# Fitting a minibinder around a loop tyrosine

A tyrosine on a loop of the target sat where two helices of a 65-residue minibinder came together, touched by side chains from both. The target was a pyridoxamine 5'-phosphate oxidase N-terminal domain-containing protein from Actinomycetes. Every structure and binding outcome here was computed, and none was measured.

Target sequence: MGIPLADRQELLSQPLIAALSVSREDGRGPLTVPIWYDYTPGGEAWFVTGKDSLKAKLIKAAGRCTLMVERLDPTVRYVSVEGPVRIADAAEGDMEAMARRYLPPEAVGPYLAEAANYPPEVTIRLTPENWLSADLGAL

Starting binder: SELEELMERLREATIAFSEGDEEKFKEIEKVMPELKDWLFRNLGPEEGERKYKLIETAQTPMLFR

That tyrosine was Y118. The binder met it with R11, T14 and I15 from helix 1 and M62 from helix 3, while other parts of helix 3 lay against the target's Y111, W36 and P34. In each round, a script made one swap in the working design, meaning the best binder up to that point.

## Round 1: F64->L

Introduced into the starting binder, F64->L was a predicted improvement for binding. At the end of helix 3, phenylalanine had rested against the target's P34. Leucine kept that contact, added I17 and W36, and formed a backbone-to-backbone hydrogen bond with W36, although the binder's R65 lost a backbone hydrogen bond to target T49.

A side chain can influence backbone bonds by changing how the chain sits, and the smaller leucine may have let this end settle closer to W36. The swap was carried forward.

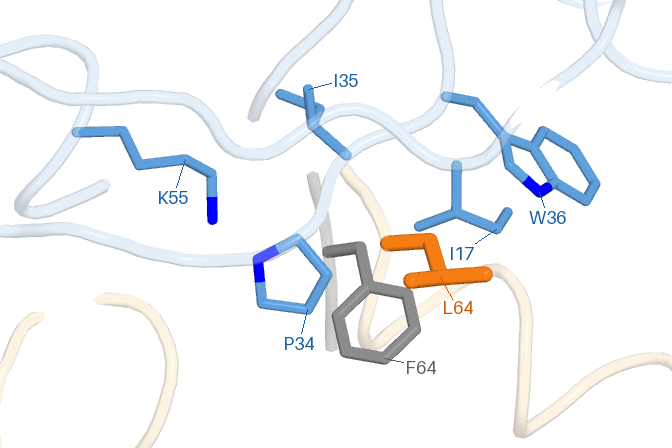
F64->L, with the old side chain in gray, the new one in orange, and target residues I17, P34, I35, W36 and K55 in blue. Here and below, any dashes link polar atoms that lie close in one sampled model; the discussion ignores those that don't recur across predictions.

## Round 2: A58->V

Once A58->V was made, the binder was predicted to grip the target more tightly than the working design did. This helix 3 alanine had touched only the target's E114, whereas valine also reached P110 and Y111. Its extra methyl groups probably filled space against that target helix. Valine joined the working design.

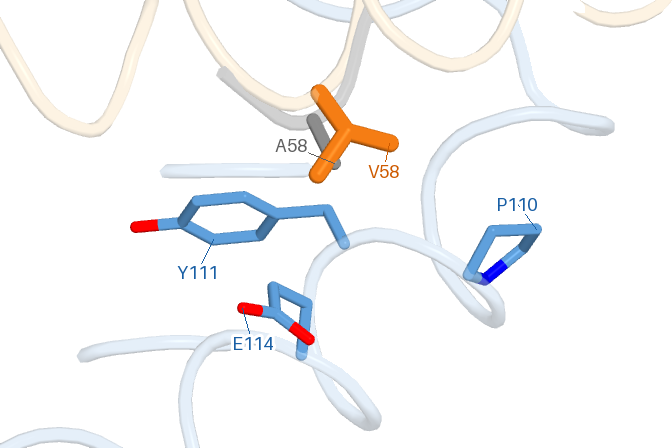
A58->V beside target residues P110, Y111 and E114.

## Round 3: M62->V

Next came M62->V, which sharply lowered the predicted affinity relative to the working design. Methionine had stretched from helix 3 across the target's Y111, E114, A115 and Y118. Valine kept only Y118, apparently too short to span the patch.

Nearby, binder V58 lost target P110, and binder L64 lost its hydrogen bond with W36. The binder's R65 gained a contact with target V48 and recovered its bond to T49, evidently too little to compensate. Methionine stayed.

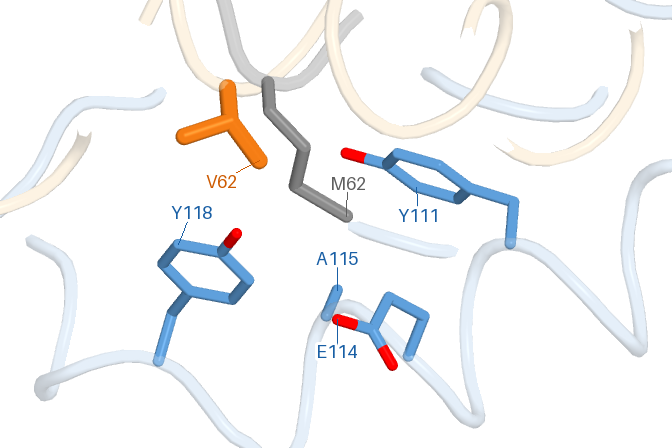
M62->V with target residues Y111, E114, A115 and Y118.

## Round 4: M62->F

Against the working design, M62->F came out about equivalent in predicted binding. Phenylalanine covered the same target residues as methionine, suggesting that this position needed hydrophobic reach more than one particular shape. Elsewhere, binder T57 met target P104 and R65 regained its bond to target T49, without a clear benefit. The swap was not kept.

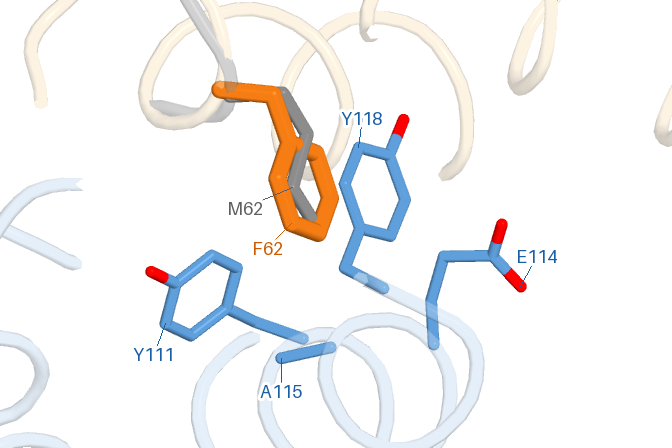
M62->F among target residues Y111, E114, A115 and Y118.

## Round 5: R11->H

Introduced into the working design, R11->H was a large setback for predicted binding. From helix 1, arginine had formed a salt bridge with the target's E114 while lying along N117 and Y118. Histidine retained the latter contacts and hydrogen-bonded to the N117 backbone, and binder L64 picked up target I35.

The salt bridge, however, was gone. Histidine is shorter and mostly uncharged at neutral pH, which likely made it a poor partner for the glutamate. Arginine remained.

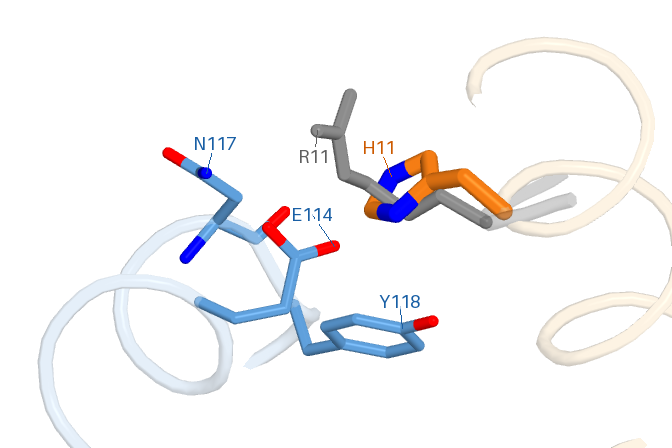
R11->H near target residues E114, N117 and Y118.

## Round 6: R11->F

With R11->F in place, the binder was expected to hold the target far more loosely than the working design. Phenylalanine still leaned on the target's N117 and Y118 but offered E114 no charge. Binder L64 also gained target I35 and lost its hydrogen bond with W36. An aromatic ring seemed no substitute for the salt bridge, and the swap was dropped.

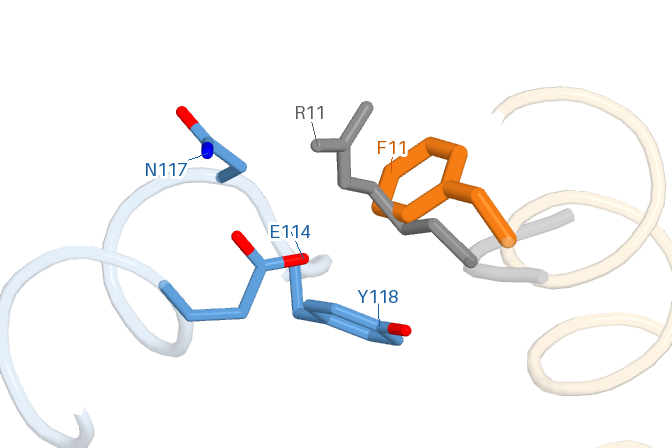
R11->F alongside target residues E114, N117 and Y118.

## Round 7: V58->L

The next swap, V58->L, lowered the computed affinity relative to the working design. Leucine maintained contact with the target's P110 and Y111 but lost E114.

The binder's tail changed too. L64 gave up target I17 and the W36 hydrogen bond, gaining I35 and a backbone bond to K55, while R65 met target Y118. The longer side chain may have disturbed the seating of helix 3. Valine was retained.

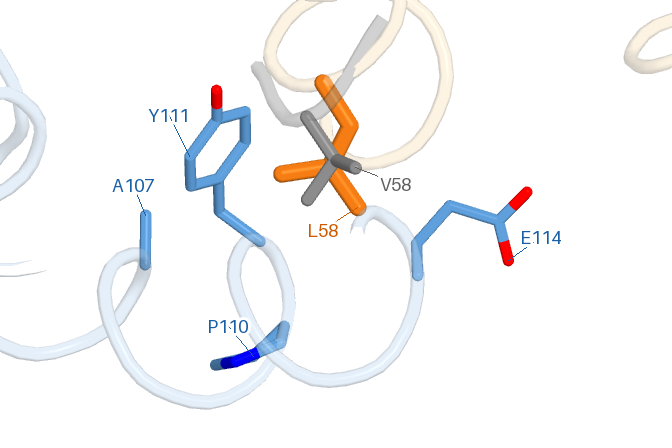
V58->L with target residues A107, P110, Y111 and E114.

## Round 8: R11->A

Set against the working design, R11->A was predicted to bind far more weakly. Alanine still touched the target's Y118, but lost both N117 and the salt bridge to E114. Histidine, phenylalanine and alanine differ widely in shape, yet all lacked that bridge, making it the likeliest common cause. R11 stayed.

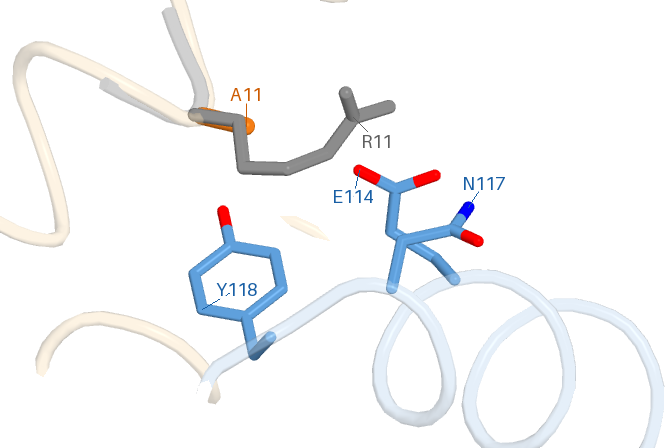
R11->A beside target residues E114, N117 and Y118.

## Round 9: P61->G

Introduced into helix 3, P61->G was a large improvement in predicted binding over the working design. Proline had pressed against the target's W36, L103 and Y111. Glycine merely grazed W36 and Y111, so the contacts did not explain the gain.

Proline's ring restricts the backbone and leaves it without the amide hydrogen used in helical hydrogen bonds. Removing it may have eased strain or crowding, though that was only an inference. Glycine was carried forward.

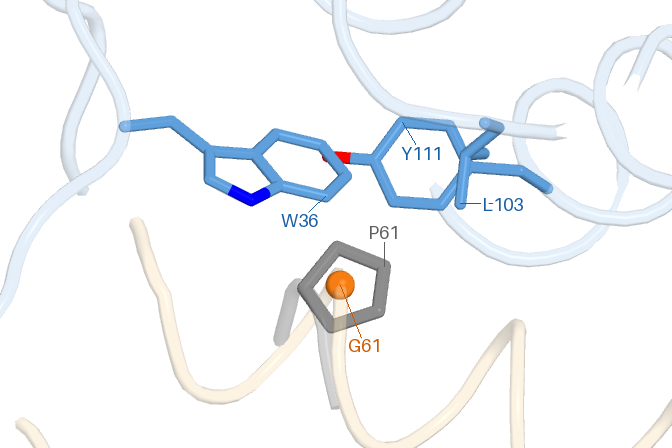
P61->G near target residues W36, L103 and Y111.

## Round 10: S18->N

Once S18->N was made, the modelled grip was about as tight as that of the working design. Both residues at this helix 1 position formed a backbone-to-backbone hydrogen bond with the target's L54. That bond used no side-chain atoms, which probably accounted for the tolerance. Serine was kept.

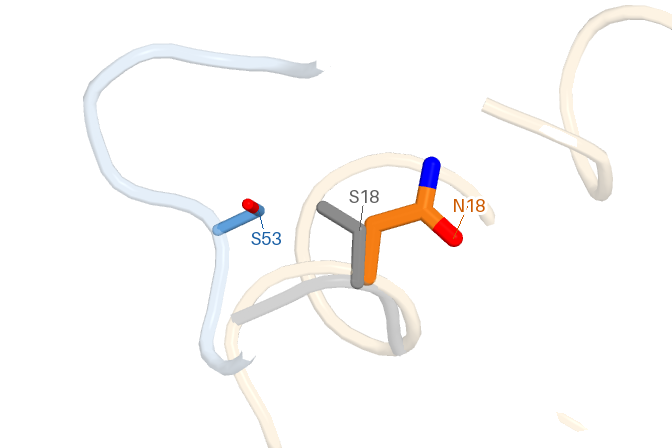
S18->N next to target residue S53.

## Round 11: M62->F

M62->F returned, now next to G61, and neither raised nor lowered the predicted affinity appreciably. Phenylalanine again matched methionine's contacts with the target's Y111, E114, A115 and Y118. The binder's own L54 gained target E106, while its V58 lost E114. Either large hydrophobic residue appeared to serve, and the working design kept methionine.

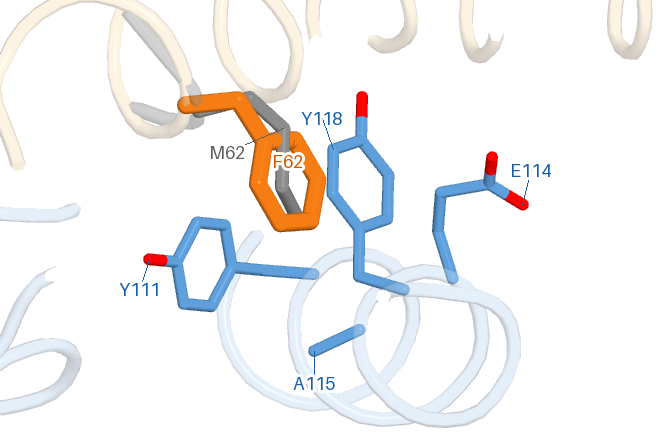
M62->F with target residues Y111, E114, A115 and Y118.

## Round 12: M7->R

Compared with the working design, M7->R was roughly equivalent in computed binding. This helix 1 methionine had only brushed the target's E114, and arginine made a salt bridge to it. Binder R11 already paired with that glutamate, so another positive charge may have had little to add. The swap was set aside.

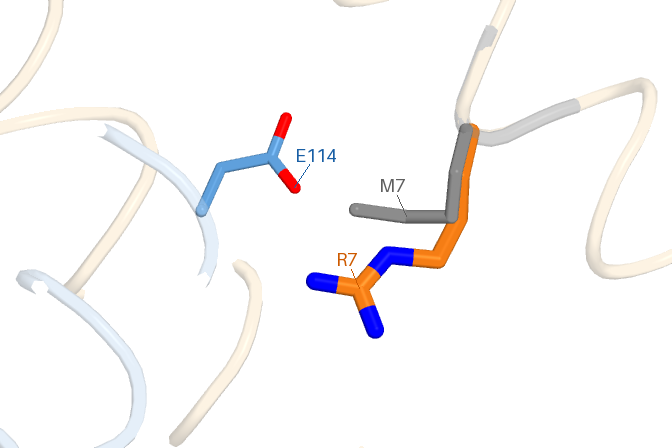
M7->R beside target residue E114.

## Round 13: V58->L

Introduced into the working design that now carried G61, V58->L was a neutral change for predicted binding. As in round 7, leucine touched the target's P110 and Y111 and lost E114, so that loss alone could not explain the earlier setback. This time the binder's tail kept its contacts, perhaps because glycine let the helix accommodate more bulk. Valine stayed.

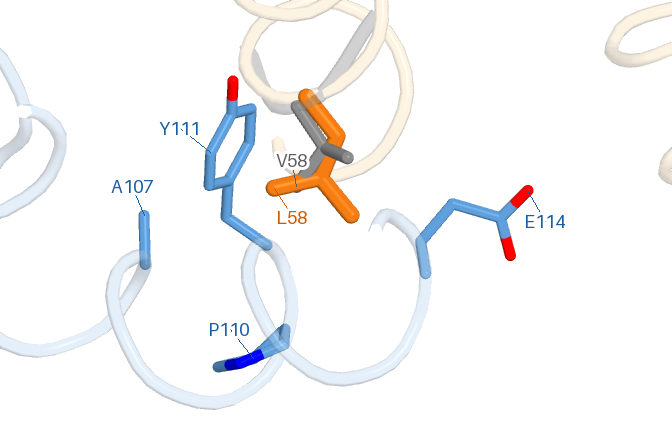
V58->L among target residues A107, P110, Y111 and E114.

## Round 14: L64->M

After L64->M, the binder was expected to hold on about as firmly as the working design. Methionine reproduced leucine's contacts with the target's I17, P34 and W36, including the backbone hydrogen bond to W36. Both nonaromatic, hydrophobic side chains seemed to fit, and leucine remained.

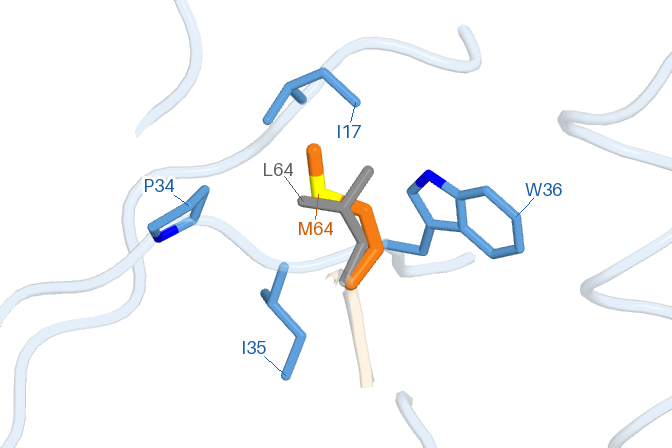
L64->M with target residues I17, P34, I35 and W36.

## Round 15: P33->A

Then came P33->A, which left the predicted affinity about level with the working design. Neither residue at this helix 2 position made a lasting contact with the target. Unlike the proline at binder position 61, this one lay outside the interface, plausibly why replacing it mattered little. The swap was not adopted.

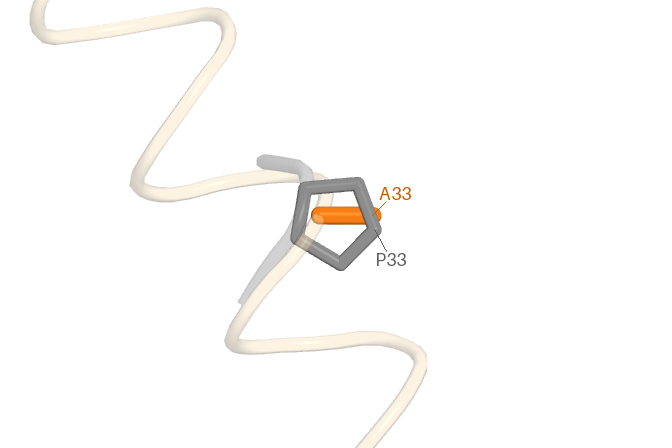
P33->A, with no target residue close enough to be drawn.

## Round 16: V58->K

Versus the working design, V58->K was weaker in predicted binding. Lysine touched the target's P110 and Y111 but lost E114, forming no salt bridge despite their opposite charges. Placing a charged side chain against those rings may have cost it favorable interactions with water. Valine was kept.

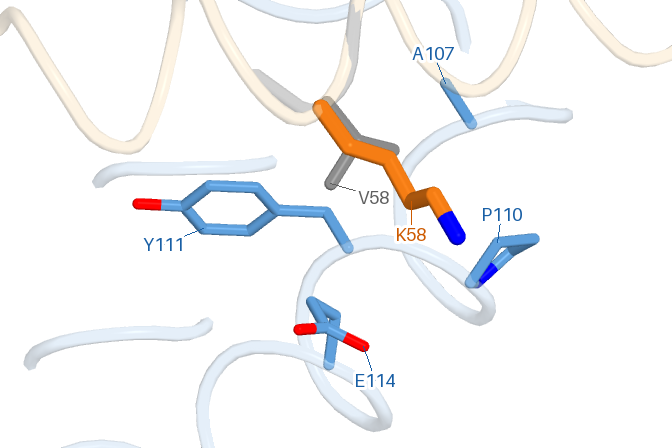
V58->K beside target residues A107, P110, Y111 and E114.

## What this target wants from a binder

The best design overall was the one from round 9, combining F64->L, A58->V and P61->G. It was predicted to bind far better than the start, and its interface was modelled with confidence.

Final binder: SELEELMERLREATIAFSEGDEEKFKEIEKVMPELKDWLFRNLGPEEGERKYKLIETVQTGMLLR

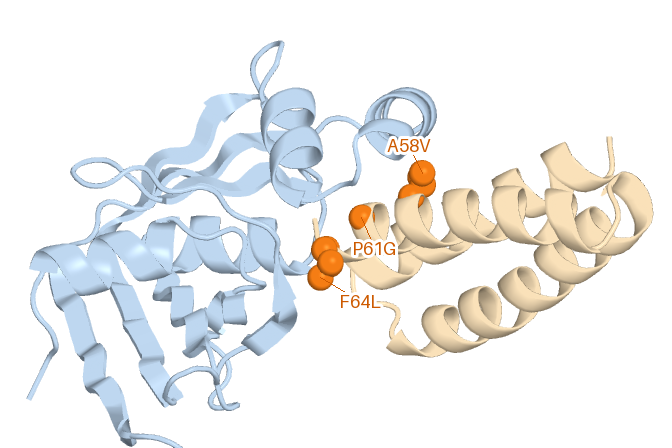
The final complex, with the target in pale blue, the binder in pale orange, and side chains that differ from the start as orange spheres.

On binder helix 1, the predictions favored arginine at position 11, pairing with the target's E114 and lying along N117 and Y118. Binder T14 and I15 also touched Y118 but were never varied. Position 18 bonded through its backbone and accepted serine or asparagine.

On helix 3, they favored compact valine at 58 against the target's P110, Y111 and E114, and glycine over proline at 61. Position 62 did best with methionine or phenylalanine spanning target Y111 to Y118, and position 64 with leucine or methionine against I17, P34 and W36. The binder's terminal R65 paired with target E121, though its contribution went untested.

By these predictions, the choices to avoid were a residue at 11 that gave up the salt bridge, alanine or lysine at 58, proline at 61, a short side chain like valine at 62, and phenylalanine at 64. Leucine at 58 was tolerated only once glycine occupied 61.